# Shaping a helical minibinder for the chaperone modulator CbpM

Our starting design is a 73-residue minibinder with three helices, two of which lie against the chaperone modulator CbpM from Acinetobacter. All structures and outcomes here come from calculation, and none has been tested in an experiment.

The target sequence: MKSRIRYYEVTSHTHHDVEVLHHEFSLERFAEICGHQPDWIIQLIEYDILPERAKKHASPTFLQEDIQRARKAYRLQRDFEASLPAVSVMLDLIDEVNILRQKTKHV

The starting binder: MITLEEYIERARKLLEAVRIESEFDDDPETIEELIDLLIDALEALLAAALDKRGEGFEEAEEEFFKGYEEAIN

Co-folded model of the target and the binder:
């Protein structure tokens, strides 16, 4: 009941508040979108690949921006048979390269 | 022999050093050098992961080790 009511509110309410809620996914929904098991998604949080967004006593939630990071993590794990600790640092290196490239964009 | 865990640790240390340096230095030439170091570390990690799969890229391991030694000296 409660999750159906919350889902209904996300899909039918105002765009200002709903935009924030509309971008939040439950673990089960996020795993379905990514095409992976919920347990694997939890490992992404454990290895700091995805941020921990859960408040105390709440299930984890995910944003739309997390989808691409999860997909990148899977591709690295699949293509290189890399452990999640390795995937975590690979993703952080890629992110830092992109950050630094933005710094030089308008020097 | 350098384990994959050691490559991860070295990459983490490099990442921390780069983040600190880039916070205080925005000289474009310095930033490009930091980018090159990060890319070298990423290539070494990818090569080490491929070697674990049994594809045997011994040359990639040697280049990572040489690059790391030069960065810390």
């Amino acid at each position: 009941m409660k999750s159906r009511i919350r889902y209904y509110e996300v899909t039918s309410h105002t765009h200002h508040d709903v935009e924030v809620l509309h971008h939040e996914f439950s673990l089960e929904r996020f795993a379905e979108i990514c095409g992976h098991q919920p347990d694997w998604i939890i490992q992404l949080i454990e290895y700091d690949i995805l941020p921990e967004r859960a408040k105390k006593h709440a299930s984890p939630t995910f944003l739309q921006e997390d989808i691409q990071r999860a997909r990148k993590a899977y591709r690295l794990q699949r293509d290189f048979e890399a452990s999640l600790p390795a995937v975590s640092v690979m993703l952080d290196l890629i992110d830092e390269v992109n950050i630094l490239r933005q710094k030089t964009k308008h020097v | 022999m350098i384990t994959l865990e050691e490559y991860i640790e070295r990459a983490r240390k490099l990442l921390e050093a780069v983040r600190i340096e880039s916070e205080f230095d925005d000289d474009p030439e310095t930033i490009e050098e930091l980018i090159d170091l990060l890319i070298d570390a990423l290539e070494a990690l990818l090569a080490a992961a491929l070697d674990k799969r049994g594809e045997g890229f011994e040359e990639a391991e040697e280049e990572f080790f040489k690059g790391y030694e030069e960065a810390i000296n």

The binder's second helix supplies most of the hydrophobic face. Its I31, I35 and L38 cover the target around V97 and L100, while its L42, L45, L46 and L50 extend across target I94, L93, M90 and F80. The binder's R53 hydrogen-bonds to the backbone of target D79. From the first helix, I8 and L15 add nonpolar contact, and R12 and R19 form salt bridges with target D92 and E96, respectively.

Each step changes the binder and is compared with the reference, the best design up to that point.

## 1. L34→Y + L38→F

We begin with L34→Y + L38→F in the second helix, and predicted binding is sharply reduced. In the reference, L34 grazes target L100 and L38 rests against target E96 and V97. The variant has no reliable placement on the target. Two aromatic rings may crowd the helices, but we cannot separate their effects.

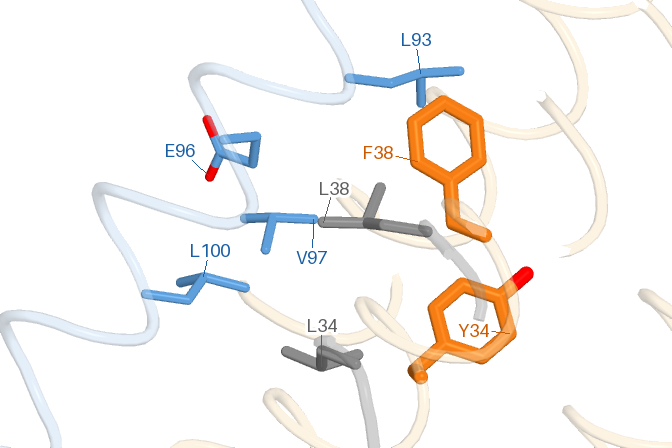
L34→Y + L38→F laid onto the earlier pose by target L93, E96, V97 and L100, with old side chains gray, new ones orange and target residues blue. Here and below, any dashes link polar atoms that lie close in one sampled model; some don't hold up in repeat predictions, and the text doesn't count them.

## 2. A11→G

A11→G, in the first helix, is favored by the calculation. Alanine and glycine both make only glancing contact with target V89 and L93, so the contacts do not explain the gain. Removing a methyl group might let the helices settle more comfortably, although glycine usually costs helix stability. This design becomes the reference.

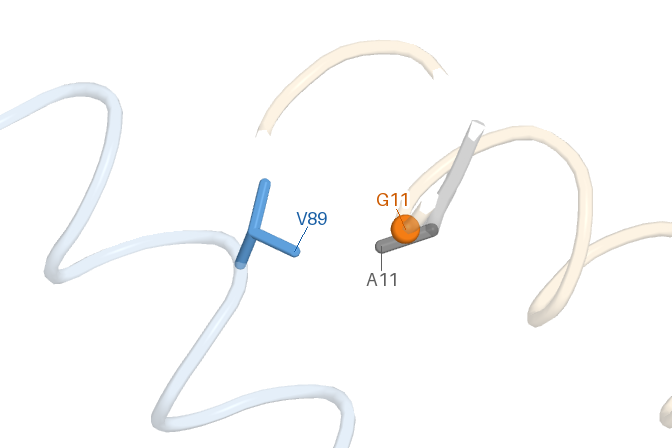
A11→G near target V89, with the old binder laid onto the new pose.

## 3. I72→M

With I72→M in the third helix, predicted binding is unchanged. Neither side chain holds a consistent contact with the target, which may be why swapping one nonpolar residue for another matters little. We keep isoleucine.

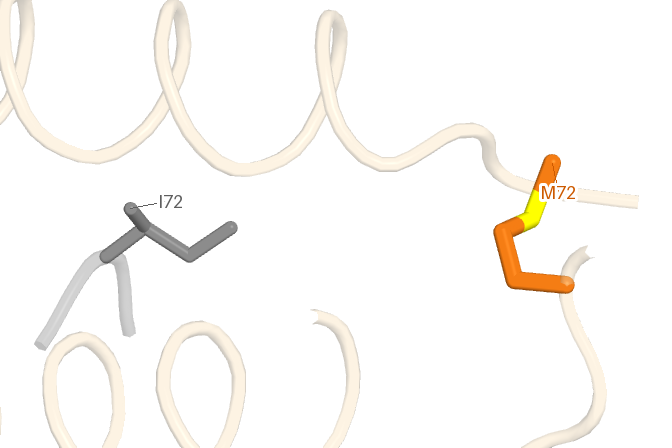
I72→M with the old binder laid onto the new pose and no target residue close enough to draw.

## 4. G11→W + R19→K

G11→W + R19→K is strongly disfavored by the calculation. The reference has G11 close to target V89 and L93, and R19 paired with target E96; the variant cannot be positioned with confidence. Tryptophan plausibly overfills the space at position 11, though the lysine could contribute too.

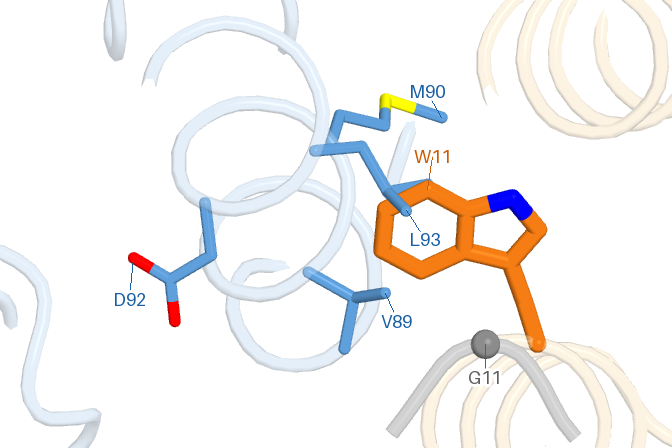
G11→W laid onto the earlier pose, beside target V89, M90, D92 and L93.

## 5. L45→R

L45→R, in the second helix, is predicted to bind much worse. Leucine lies against target V89 and M90, whereas the arginine variant yields no dependable arrangement. A charged group is probably costly to bury in this nonpolar patch.

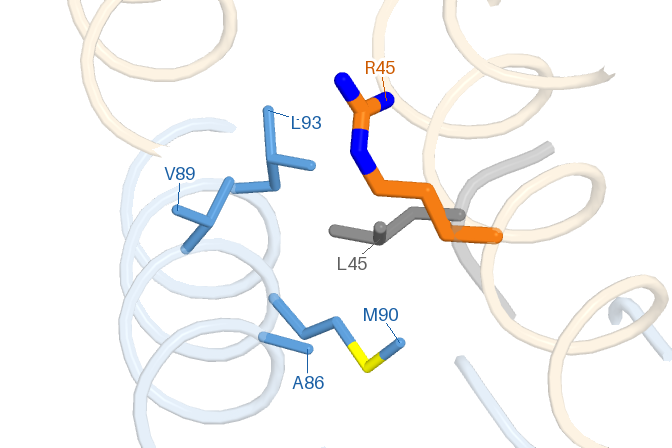
L45→R with target A86, V89, M90 and L93.

## 6. L45→I

At the same position, L45→I is expected to hurt. Isoleucine keeps target M90 but loses V89, which the binder's I8 picks up. The two side chains are equal in size, but isoleucine branches nearer the backbone, so shape appears to matter as well as hydrophobicity.

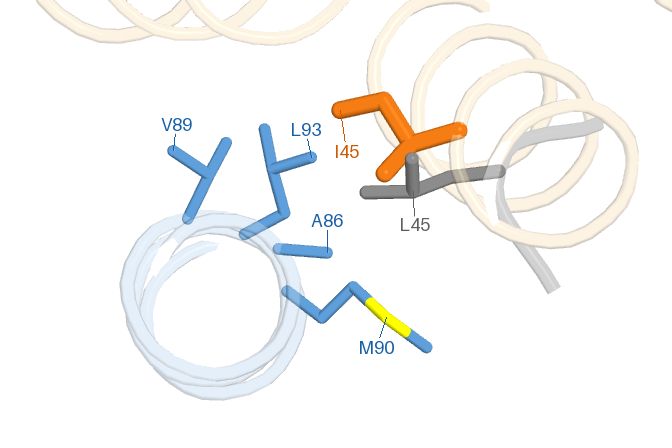
L45→I with target A86, V89, M90 and L93.

## 7. L42→F + K52→W

For L42→F + K52→W, predicted binding is reduced. Phenylalanine retains leucine's contacts with target M90, L93 and I94 and reaches target I5. The pose shifts, and the binder's I39 also meets I5. Position 52 stays clear of the target with either residue. The ring at 42 may be displacing the helix, but this pair cannot establish that.

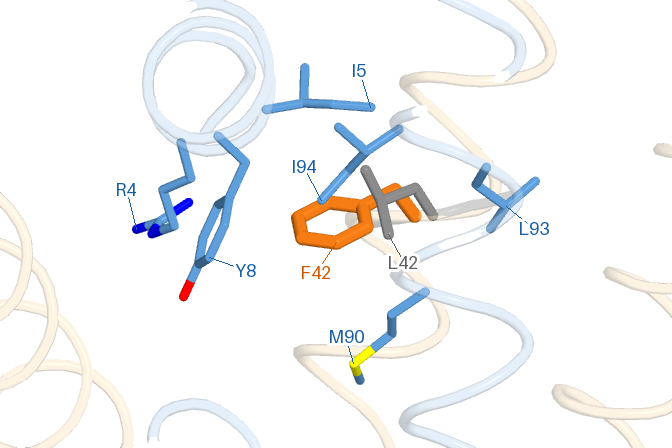
L42→F among target I5, Y8, M90, L93 and I94.

## 8. L46→N

L46→N is heavily disfavored by the calculation. Leucine bridges target F80 and M90, while asparagine keeps only F80. The binder also loses its contacts from A41 to target L93 and from L50 to target F80. A shorter, polar side chain seems to loosen the surrounding hydrophobic face.

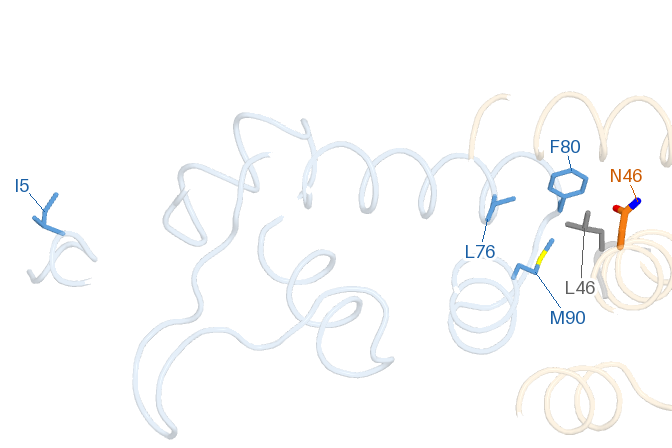
L46→N with target I5, L76, F80 and M90.

## 9. L45→F

With L45→F, predicted binding falls steeply. Phenylalanine adds target A86 and L93 to leucine's V89 and M90, and the binder's A49 gains target F80. However, the neighboring L46 loses target M90. The ring may act as a wedge, touching more of the target while spoiling the fit beside it.

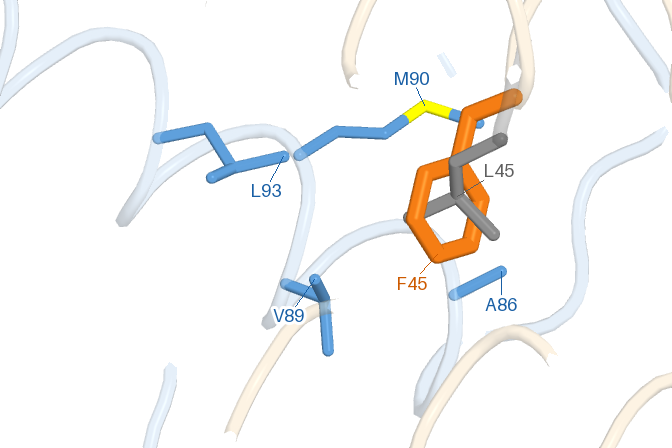
L45→F with target A86, V89, M90 and L93.

## 10. L42→W

The L42→W variant is predicted to bind worse. Tryptophan keeps target M90, L93 and I94, extends to target I5 and Y8, and hydrogen-bonds to the backbone of M90. Those additions do not explain the decline. Together with step 7, the result suggests that aromatic bulk suits this position less well than leucine.

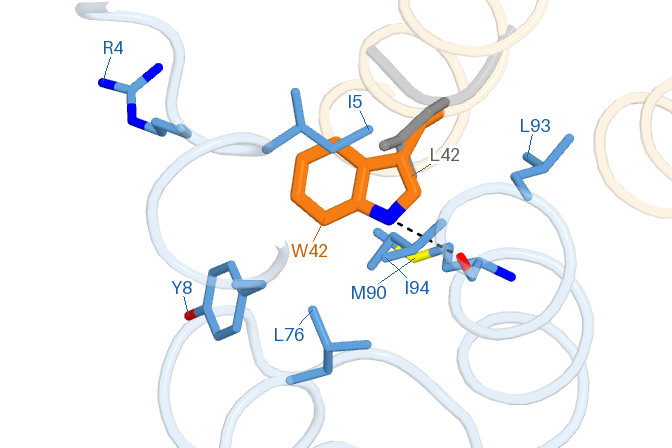
L42→W among target I5, Y8, M90, L93 and I94.

## 11. G67→K + N73→Q

G67→K + N73→Q improves predicted binding. Neither original residue has a lasting target contact. Now K67, in the third helix, lies along target D79 and F80 and hydrogen-bonds to the backbone of D79, while the terminal Q73 makes a backbone hydrogen bond to target K72.

Lysine suits such an edge, offering a hydrocarbon stem for packing and an amine for hydrogen bonding. The pair probably helps by engaging the third helix and the chain end, though neither substitution can be credited alone. Both enter the reference.

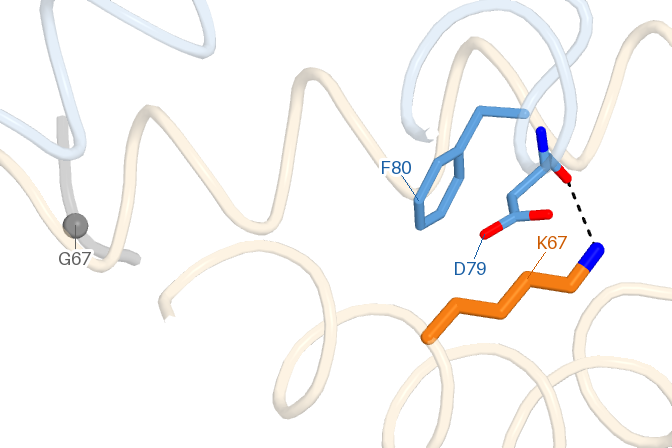
G67→K beside target D79 and F80, with the old binder laid onto the new pose.

## 12. L45→I

Applied to the new reference, L45→I is disfavored by the calculation. This time isoleucine holds both target V89 and M90, and the binder's I8 gains V89. But the binder's A41 loses target L93, and its L46 loses target M90. As in step 6, the altered branching seems to disturb the local fit.

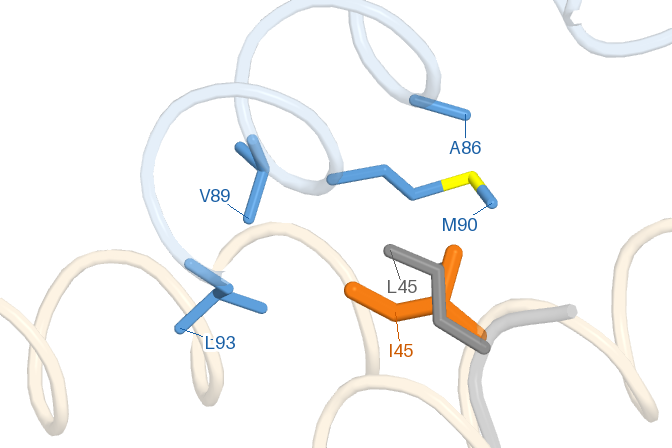
L45→I in the updated binder, with target A86, V89, M90 and L93.

## 13. R19→K + I72→M

R19→K + I72→M is expected to hurt. Lysine still touches target E96, but arginine's salt bridge is gone. The binder's I72 now rests on target I94, and methionine does likewise. The missing salt bridge is the likelier cause, although two substitutions leave room for doubt.

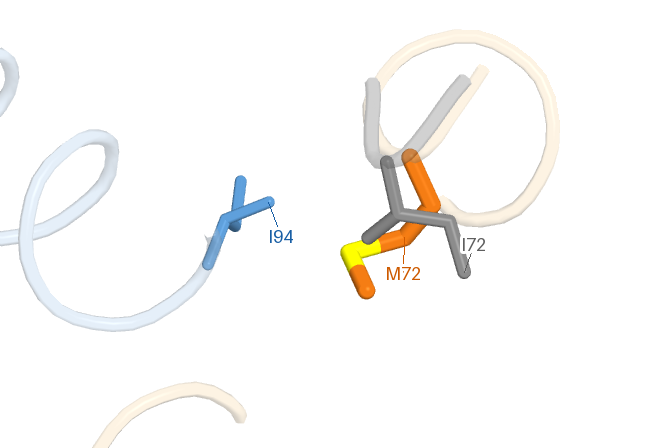
I72→M next to target I94.

## 14. R19→K

R19→K alone also reduces predicted binding. Again the salt bridge with target E96 gives way to simple contact, and a new contact between binder F64 and target F80 does not compensate. Charge alone appears insufficient: arginine's longer reach and broad guanidinium group probably engage the carboxylate better. This substitution could account for step 13 by itself.

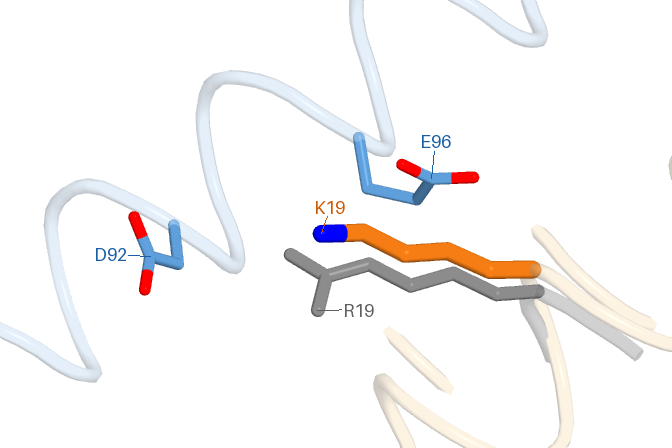
R19→K near target D92 and E96.

## 15. K52→H

K52→H leaves predicted binding about the same. Neither residue settles against the target. Elsewhere, binder R53 gains a salt bridge with target E81, binder F64 meets target F80, and binder E70 forms a backbone hydrogen bond with target R75. These bring no net benefit, and lysine stays.

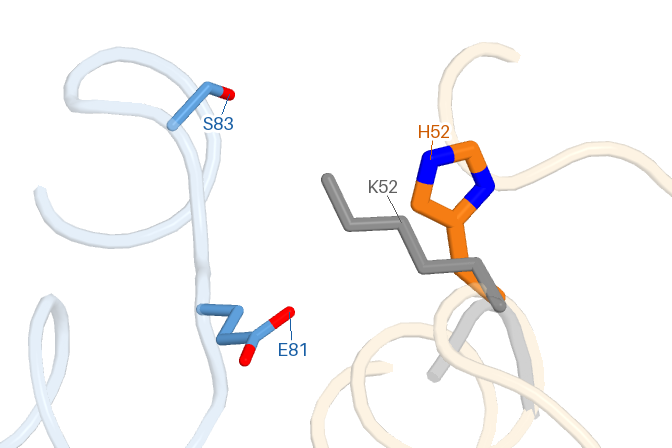
K52→H near target E81 and S83.

## 16. L45→H + A49→L

The calculation disfavors L45→H + A49→L. Histidine keeps target M90 but trades V89 for A86. Where alanine only brushes target F80 and M90, leucine presses against both and against target A82.

The binder's E70 and A71 gain contact with target R75, but its A41 loses target L93 and its K67 loses the hydrogen bond to target D79. A polar ring at 45 is a plausible liability, though the larger residue at 49 may share responsibility.

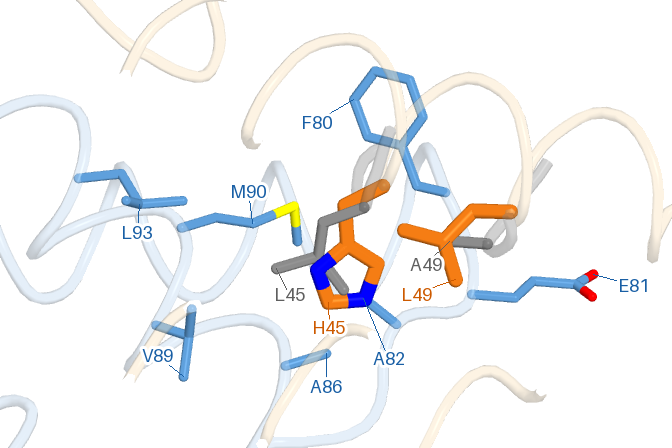
L45→H + A49→L with target F80, A82, A86, V89 and M90.

## 17. S22→A

Predicted binding is essentially unchanged by S22→A in the first helix. The hydrogen bond to target K103 uses the binder's backbone, so alanine preserves it and the hydroxyl appears dispensable. The reference retains serine.

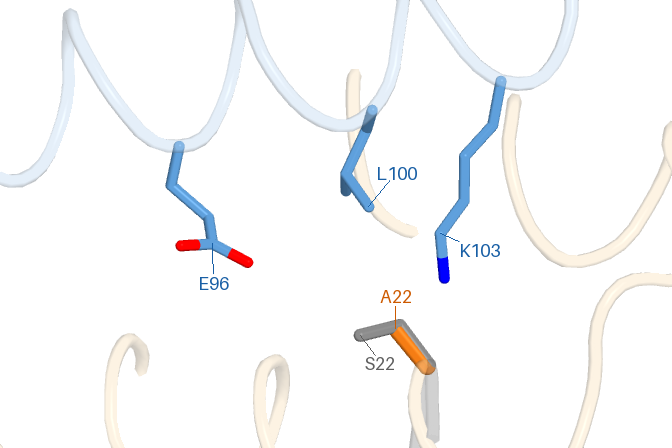
S22→A near target E96, L100 and K103.

## 18. R53→N

R53→N makes no appreciable difference to predicted binding. Asparagine gives up arginine's hydrogen bond to the target D79 backbone and its contact with target E81. Meanwhile, binder D36 forms a salt bridge with target R6, and binder I39 meets target I5 and R6. These gains may offset the loss, or R53 may simply contribute little. We keep arginine.

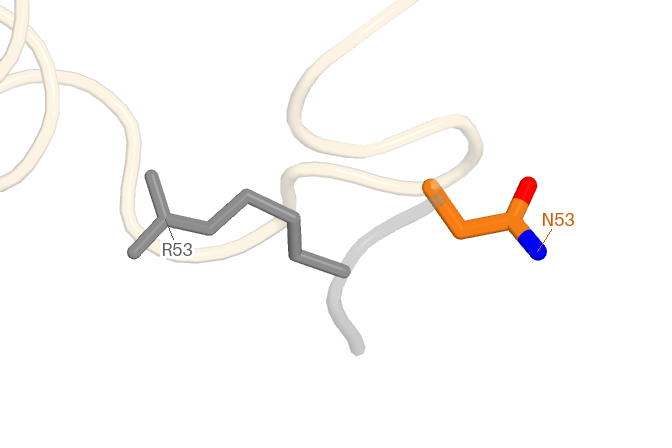
R53→N with the old binder laid onto the new pose and no target residue close enough to draw.

## 19. L15→Q + A49→W

L15→Q + A49→W is predicted to bind far worse. Glutamine keeps target D92 and E96 and adds a hydrogen bond to E96, but abandons target L93. Tryptophan turns alanine's light touch on target F80 into firm contact, with a hydrogen bond to its backbone.

The binder's I8, F64 and Y68 gain target V89, F80 and I94, respectively. Yet its L45 and L46 both lose target M90, and its L50 loses F80. The new contacts seem a poor exchange for the central leucine packing, though we cannot divide the cost between the substitutions.

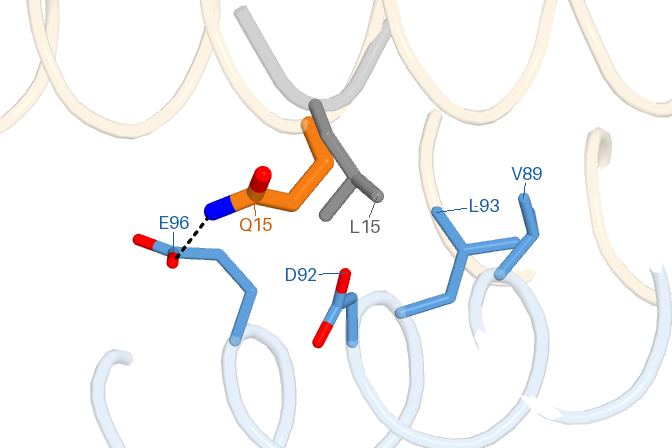
L15→Q with target V89, D92, L93 and E96.

## What CbpM asks of a binder

The best design is the reference from step 11, carrying A11→G + G67→K + N73→Q. Its modelled interface is confident, and it is predicted to bind far better than the start.

The final binder: MITLEEYIERGRKLLEAVRIESEFDDDPETIEELIDLLIDALEALLAAALDKRGEGFEEAEEEFFKKYEEAIQ

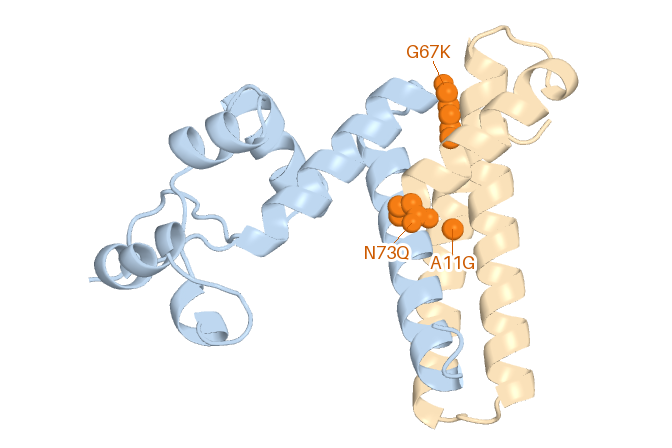
The whole final complex, with the target pale blue, the binder pale orange and side chains that differ from the start as orange spheres.

The predictions favor a closely fitted aliphatic face over target F80, V89, M90, L93 and I94. Leucine is preferred to every alternative tried at binder positions 42, 45 and 46. The binder's L15, I31, I35, L38 and L50 extend that face, although none is varied alone.

Around it, the calculation favors glycine at binder position 11, arginine at 19 to pair with target E96, and K67 with Q73 to reach target D79, F80 and K72. Binder positions 22, 52, 53 and 72 tolerate the single substitutions tried. The binder's E70 remains near the like-charged target D79, an untested opportunity.

Above all, the predictions argue against charge, polar groups or aromatic bulk in the central leucine patch, even when a new side chain touches more of the target.